# Designing a minibinder for Ribonuclease VapC

The target is Ribonuclease VapC: MIFVDTNVFVYAVGKPHPLREEAQEFFISSKKSRKKLVTSAEVLQELIHIYLPVNRISTLDSALKLARGVSDEILPIEEQTVIHARQLLESFPWLSPRDLLHLAVCQIYGIKYIKTYDRALESASKKAL

The starting binder is: VSRRRRSSASEEEKAALMDFVRLILAGVPDDEARALLARGRSMSADDLRRFALSLFNEFFSQD

Here is the predicted structure of the unmutated complex.
Amino acid sequence: MIFVDTNVFVYAVGKPHPLREEAQEFFISSKKSRKKLVTSAEVLQELIHIYLPVNRISTLDSALKLARGVSDEILPIEEQTVIHARQLLESFPWLSPRDLLHLAVCQIYGIKYIKTYDRALESASKKAL
Amino acid sequence: VSRRRRSSASEEEKAALMDFVRLILAGVPDDEARALLARGRSMSADDLRRFALSLFNEFFSQD
Repeated sequence: MIFVDTNVFVYAVGKPHPLREEAQEFFISSKKSRKKLVTSAEVLQELIHIYLPVNRISTLDSALKLARGVSDEILPIEEQTVIHARQLLESFPWLSPRDLLHLAVCQIYGIKYIKTYDRALESASKKAL
Repeated sequence: VSRRRRSSASEEEKAALMDFVRLILAGVPDDEARALLARGRSMSADDLRRFALSLFNEFFSQD
């Protein structure tokens, strides 16, 4: 089971870029290996936050369709998730608020792996999960 | 040439690529989706990979 971070979806639906193909190949490879993919409601909200202010509605819709299509589950954000993320700050003070929340989701739901292009989140996940 | 090995990995890759094509085609009219799926089933793994990526770029990367 792999938690998929926001930037994987952003690259996959974005303009030509080396990471675009890498992200697309990640989704193909996960189907071949039959690995379950998950994400969270915070990732969907982050996609809205990225694209809506710049009026890129068709790109937003593509990213949301991809996230909902490849994910076996979209995990909720609850009060306990937020409080857990606050506690993770003590161990990972350099992570952004959203990255702390992603890490908290993974710990609460027992997810051992995160796919991300963010080196700080990737490194923290190897220590925390 | 990689023909020295059995093609079981190619069959697994084709199955994964077909699952990805089905994902891309979600919400496409049934007749169009069936035709595209039938085309994909007749392809080699290499051709199917190119086909799947072209469908992704057509249906997801419109901006």

Every structure and outcome here is computed, and nothing has been measured in a lab.

## Trial 1: R to K at position 49, F to H at 56, F to Q at 60

On binder helix 3, R49 forms a salt bridge with target E25, F56 rests against target A12, Q24 and L66, and F60 against target S62, K65 and L66. Does the variant bind worse than its parent, the best design so far?

Prediction: Yes, it is worse. No reliable pose emerges. Making both phenylalanines polar probably costs hydrophobic packing.

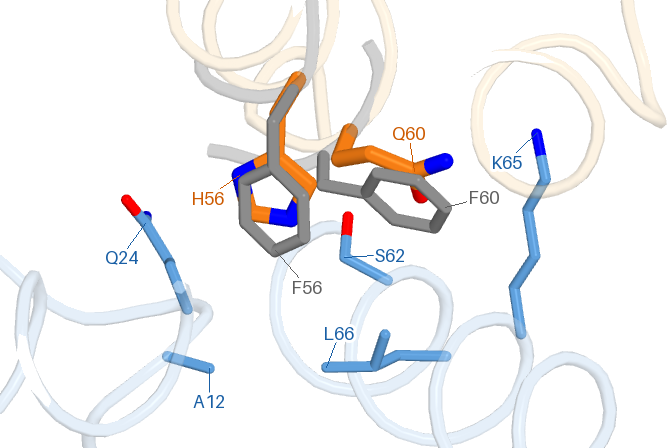
F to H at 56 and F to Q at 60, overlaid on the parent's pose, with old side chains gray, new ones orange, and target residues including Q24 and L66 blue. The close-ups each come from a single predicted structure, whose polar contacts are dashed; the text goes by what most predictions agree on, which may be fewer bonds.

## Trial 2: I to M at position 24, F to D at 60

Binder I24, on helix 1, grazes target K65, which binder F60 also contacts. Is this pair favourable or unfavourable for binding?

Prediction: Unfavourable. The binder's placement becomes uncertain. Aspartate may be costly to bury beside target L66, even with a lysine nearby.

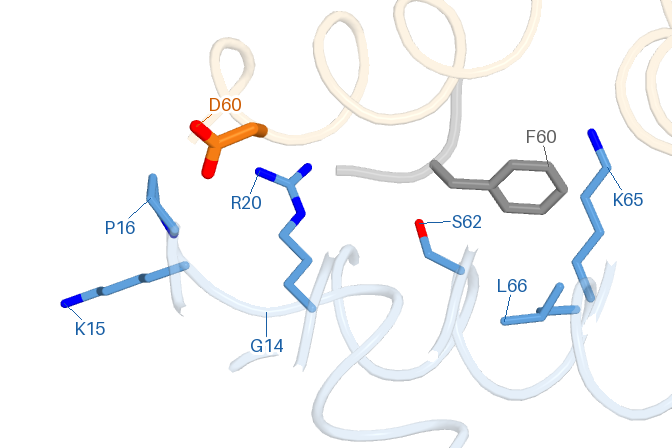
F to D at 60, overlaid on the parent's pose near target K65 and L66.

## Trial 3: E to W at position 12, F to L at 56, S to D at 61

Binder E12 has no stable contact, F56 lies in the interface, and loop residue S61 hydrogen-bonds to target R20. True or false: the variant outperforms the parent?

Prediction: False, it underperforms. No dependable pose explains why, though leucine may underfill the ring's space.

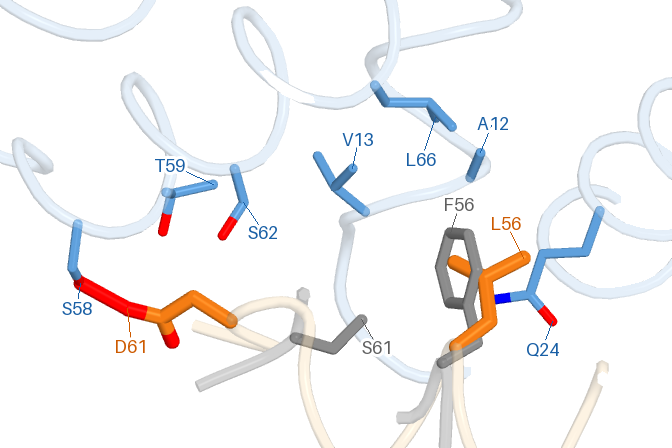
S to D at 61 and F to L at 56, with target A12, Q24 and L66.

## Trial 4: L to Y at position 23, F to Y at 60

Binder L23, on helix 1, sits against target G69 and V70, and binder F60 against target L66 and its neighbours. Do two tyrosines make binding worse?

Prediction: Yes, they do. The pose is unresolved; these sites may not accommodate extra bulk or hydroxyls.

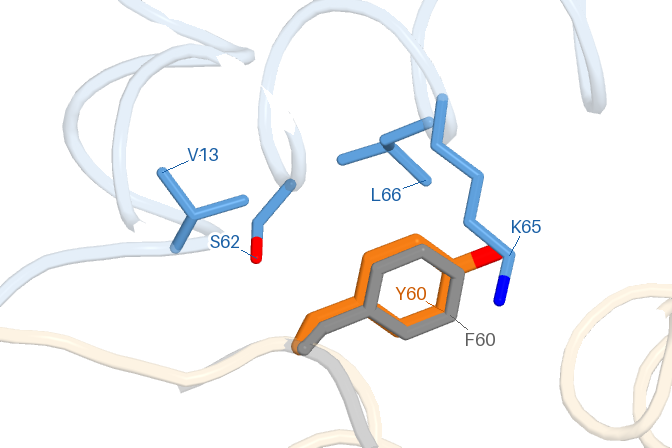
F to Y at 60, with target S62, K65 and L66.

## Trial 5: L to E at position 53, N to D at 57

On binder helix 3, L53 covers target Q24 and I28, while N57 hydrogen-bonds to target R20. Are acids here favourable or unfavourable?

Prediction: Unfavourable. The binder finds no convincing position, perhaps because glutamate suits the hydrophobic target I28 poorly.

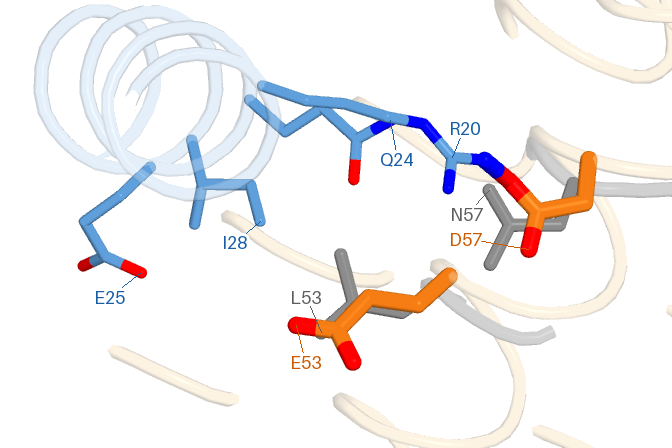
N to D at 57 and L to E at 53, with target R20, Q24 and I28.

## Trial 6: F to Y at position 56, F to Q at 60

Both binder rings press against target L66. True or false: these replacements bind better?

Prediction: False, they bind worse. The pose is again doubtful. Polar groups plausibly suit this patch badly, but neither change is tested alone.

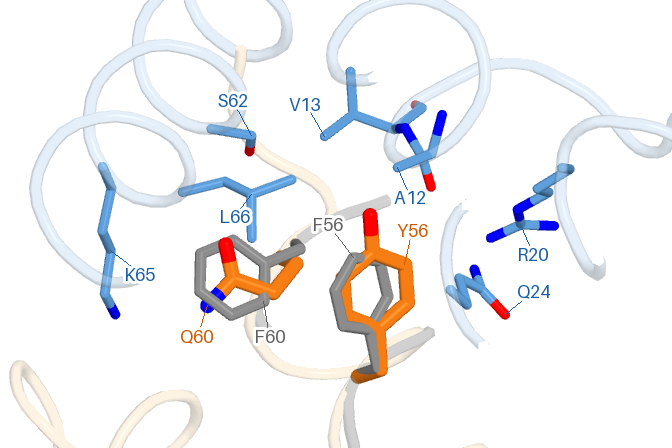
F to Y at 56 and F to Q at 60, overlaid on the parent's pose near target A12 and L66.

## Trial 7: A to G at position 16, S to A at 61

Binder A16, on helix 1, meets target K31 and K32; binder S61 hydrogen-bonds to target R20. Does trimming both make binding worse?

Prediction: No, it is far better, and both changes carry forward. Binder G16 only brushes target K31 and R34, while A61 nestles against target R20. Binder Q62 gains backbone hydrogen bonds with target V13 and R20 and packing against target T59. The tail may settle more closely, though either change could be responsible.

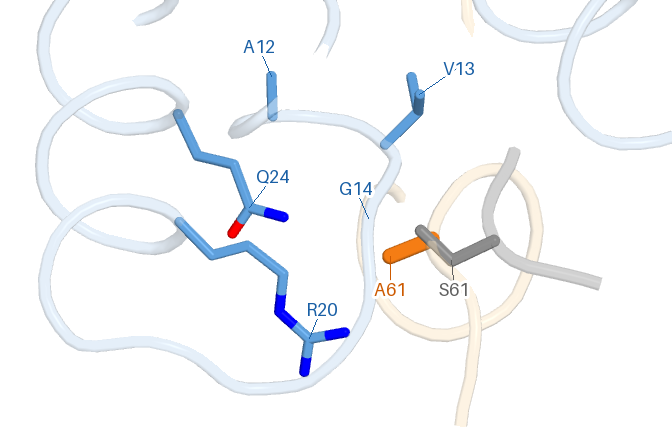
S to A at 61, with target V13 and R20.

## Trial 8: E to S at position 12, F to M at 60

In the new parent, E12 on helix 1 skims target R34, and F60 leans on target K65 and L66. Are these changes favourable or unfavourable?

Prediction: Strongly favourable, and this becomes the parent. Binder S12 stays peripheral. M60 keeps the packing and adds a backbone hydrogen bond to target S62. Binder F20 now reaches target L66, and binder I24 makes a backbone hydrogen bond to target K65. Flexible, nonpolar methionine may let helix 1 draw closer, although its effect is not isolated.

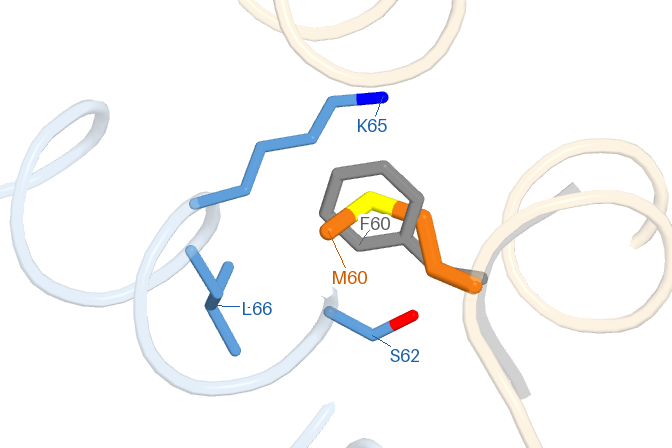
F to M at 60, with target S62, K65 and L66.

## Trial 9: F to E at position 20, L to Y at 53

Binder F20, on helix 1, nests among target F27, I28, K31, L66 and V70; binder L53 covers target Q24 and I28. True or false: this variant beats the parent?

Prediction: False, it falls far behind. There is no trustworthy pose. Charge in a largely hydrophobic site is a likely cause, and tyrosine's bulk may contribute.

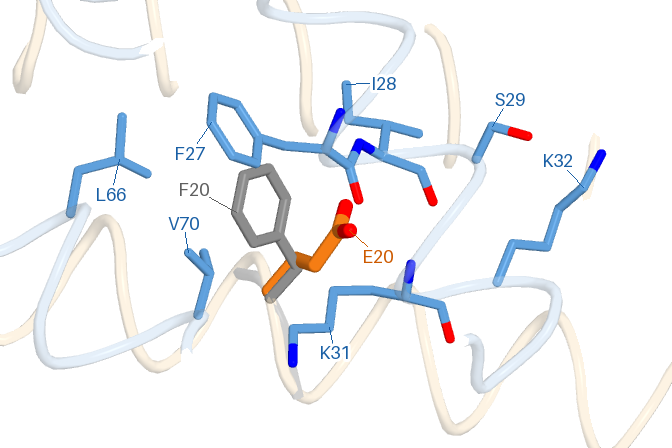
F to E at 20, overlaid on the parent's pose near target F27, I28 and V70.

## Trial 10: F to Q at position 56, D to S at 63

Binder F56 contacts target A12, V13, Q24 and L66; the binder's terminal D63 grazes target K15 and P16. Is the variant a worse binder?

Prediction: Yes, far worse. Its placement is unclear, but losing the well-packed ring probably matters more than altering the tip.

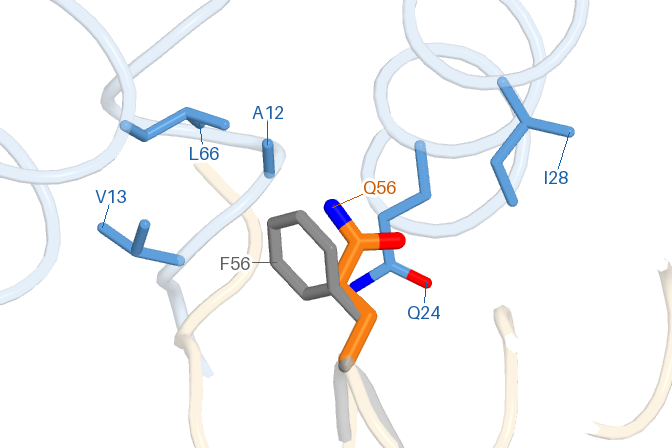
F to Q at 56, overlaid on the parent's pose near target A12, V13 and L66.

## Trial 11: F to A at position 20, M to R at 60

Binder F20 and M60 both touch target L66, and M60 also lies along target K65. Is this pair favourable or unfavourable?

Prediction: Strongly unfavourable. Binder A20 reaches only target K31, and R60 brings positive charge beside target K65, which loses its hydrogen bond with binder I24. Lost packing and repulsion likely outweigh binder F56's new contact with target F27.

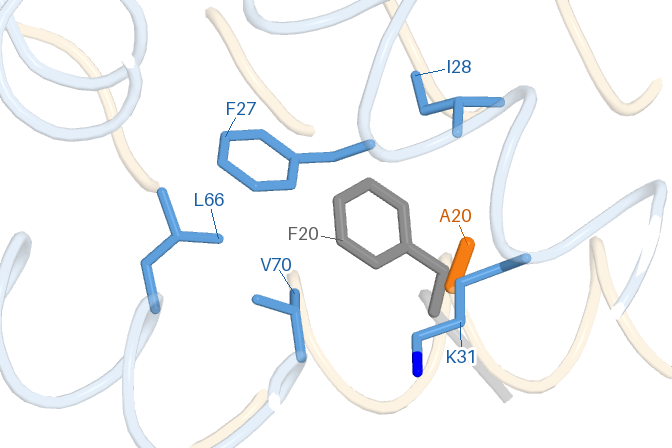
F to A at 20, with target F27, K31 and V70.

## Trial 12: G to D at position 16, F to Q at 20

Binder G16 lightly touches target K31, while F20 fills the site beside target F27. True or false: the variant outbinds the parent?

Prediction: False, it is far weaker. No clear pose results. Glutamine, though uncharged, probably cannot replace the ring's nonpolar surface.

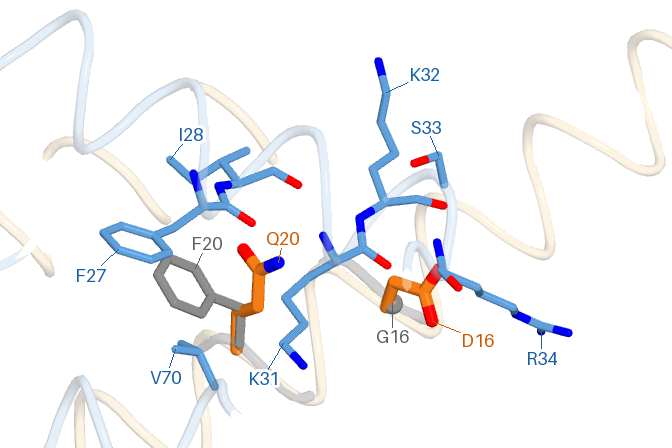
F to Q at 20 and G to D at 16, overlaid on the parent's pose near target F27 and K31.

## Trial 13: F to S at position 20, I to N at 24

Binder F20 covers target F27 and I28; one turn along, I24 makes a backbone hydrogen bond to target K65. Does binding suffer?

Prediction: Yes, greatly. The pose is uncertain, and helix 1 has presumably lost too much of its hydrophobic face.

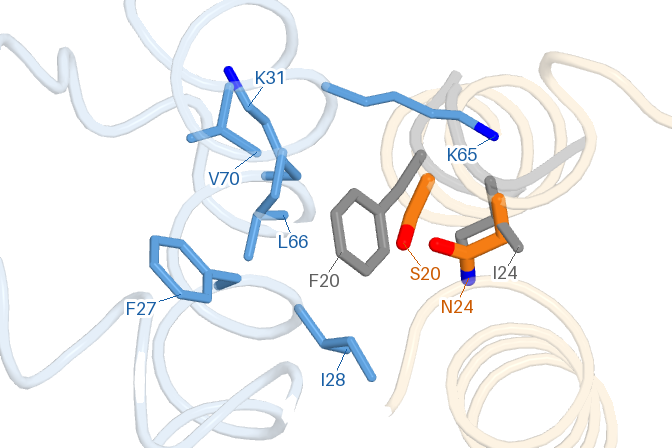
F to S at 20 and I to N at 24, overlaid on the parent's pose near target F27 and K65.

## Trial 14: K to R at position 14, N to Q at 57, M to I at 60

Binder K14, on helix 1, has no lasting contact; N57 now hydrogen-bonds to target Q24, and M60 meets target K65 and L66. Is this set favourable or unfavourable?

Prediction: Neither; it looks neutral, and the parent stays. Binder Q57 keeps the hydrogen bond, and I60 touches target V13 and K65. Binder L53 and F56 gain contacts with target E21 and F27 respectively, without evident benefit. Position 60 seems to tolerate another aliphatic residue.

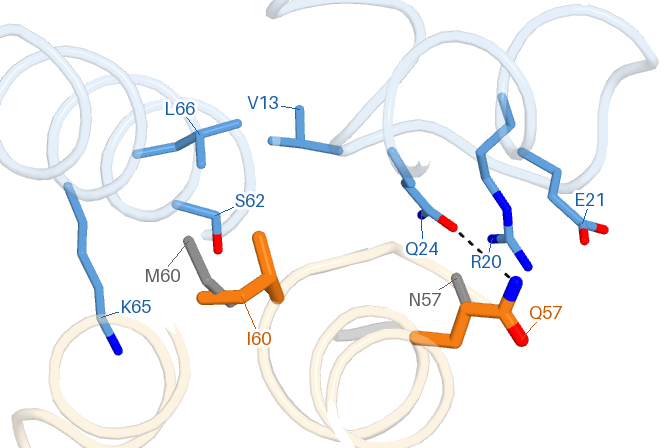
M to I at 60 and N to Q at 57, with target V13, Q24 and K65.

## Trial 15: L to F at position 23, L to K at 25, D to L at 63

Binder L23 fits against target G69 and V70, L25 brushes target K65, and D63 skims target K15 and P16. True or false: this variant outperforms the parent?

Prediction: False, it does far worse. The binder adopts a different pose: F23 meets target E25 and S29, K25 has no steady partner, and L63 covers target L66, G69 and V70. Phenylalanine may crowd the original site while the hydrophobic tip competes for it.

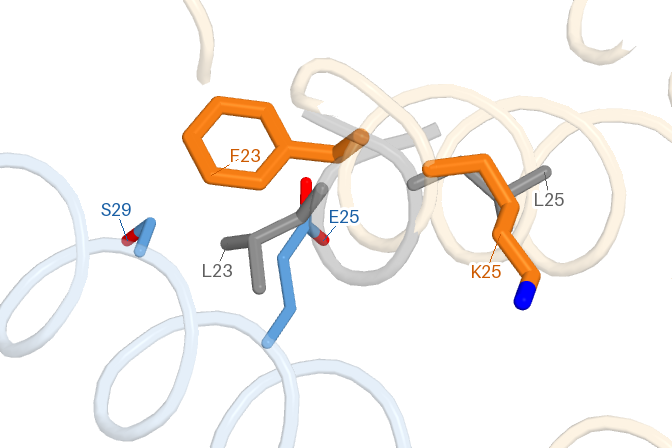
L to F at 23 and L to K at 25, with the parent overlaid on the new pose near target E25 and S29.

## Trial 16: A to E at position 26, N to Q at 57, E to R at 58

Binder loop residue A26 makes a backbone hydrogen bond to target K65. On binder helix 3, N57 bonds to target Q24 and E58 has no stable contact. Is the variant worse at binding?

Prediction: No, it is better, and all three changes are kept. Both bonds persist, and binder R58 finds no steady partner. Binder L53 and F56 gain target E21 and F27, while M60 loses its bond to target S62. The same gains accompany Q57 in trial 14's tie, so contacts do not explain the improvement. Attraction between binder E26 and target K65 is one possibility.

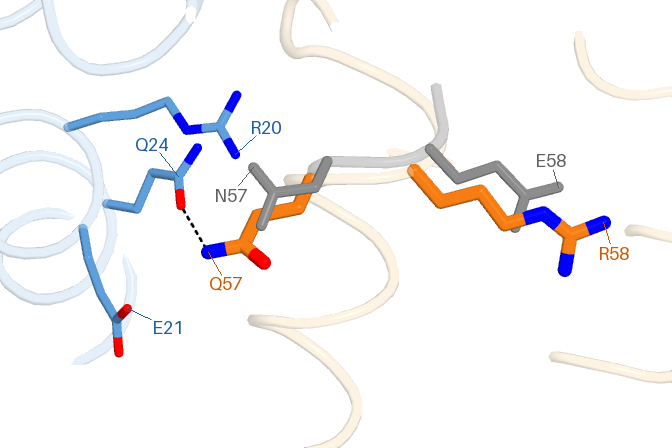
N to Q at 57 and E to R at 58, with target R20, E21 and Q24.

## Trial 17: D to G at position 31, D to N at 63

Binder D31, on helix 2, makes no consistent contact, and D63 grazes target K15 and P16. Is removing these charges favourable or unfavourable?

Prediction: Neither; binding is about the same, and the parent stays. Contacts at both positions are unchanged, suggesting these charges matter little.

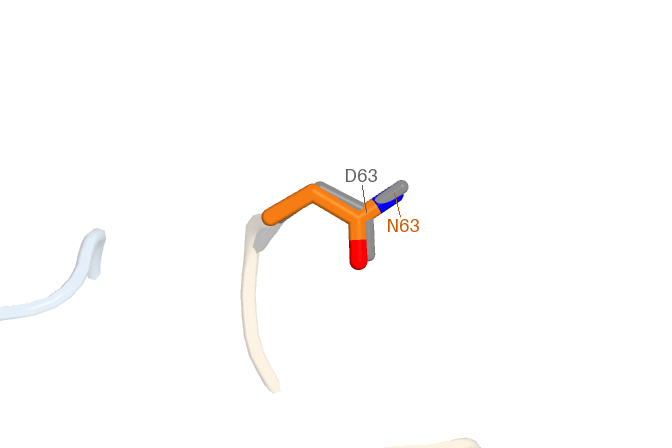
D to N at 63, with no target residue close enough to draw.

## What this target wants

The best design comes from trial 16 and is predicted to bind far better than the start: VSRRRRSSASESEKAGLMDFVRLILEGVPDDEARALLARGRSMSADDLRRFALSLFQRFMAQD

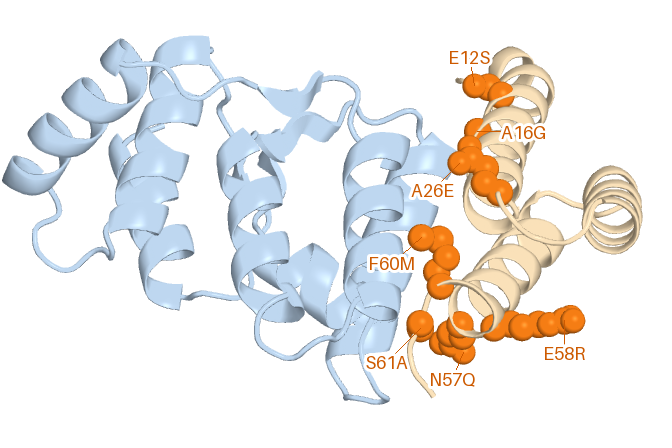
The final complex, with the target pale blue, the binder pale orange, and side chains that differ from the start as orange spheres.

The predictions favor a hydrophobic centre, with binder F20 and F56 covering the target surface around A12, F27, I28, L66 and V70. Beside them, they favor leucine at binder positions 23 and 53, and methionine or perhaps isoleucine at 60.

At the rim, the favored design pairs binder R49 with target E25, binder D19 with target R34, and binder Q57 with target Q24. Backbone hydrogen bonds hold target K65, and next to the binder's small A61, Q62 bonds to the backbone of target V13 and G14.

Because changes always come in groups, lessons about single positions are inferences. The predictions argue against small or polar residues at binder position 20, polar or charged ones at 53, 56 and 60, and aromatic bulk at 23.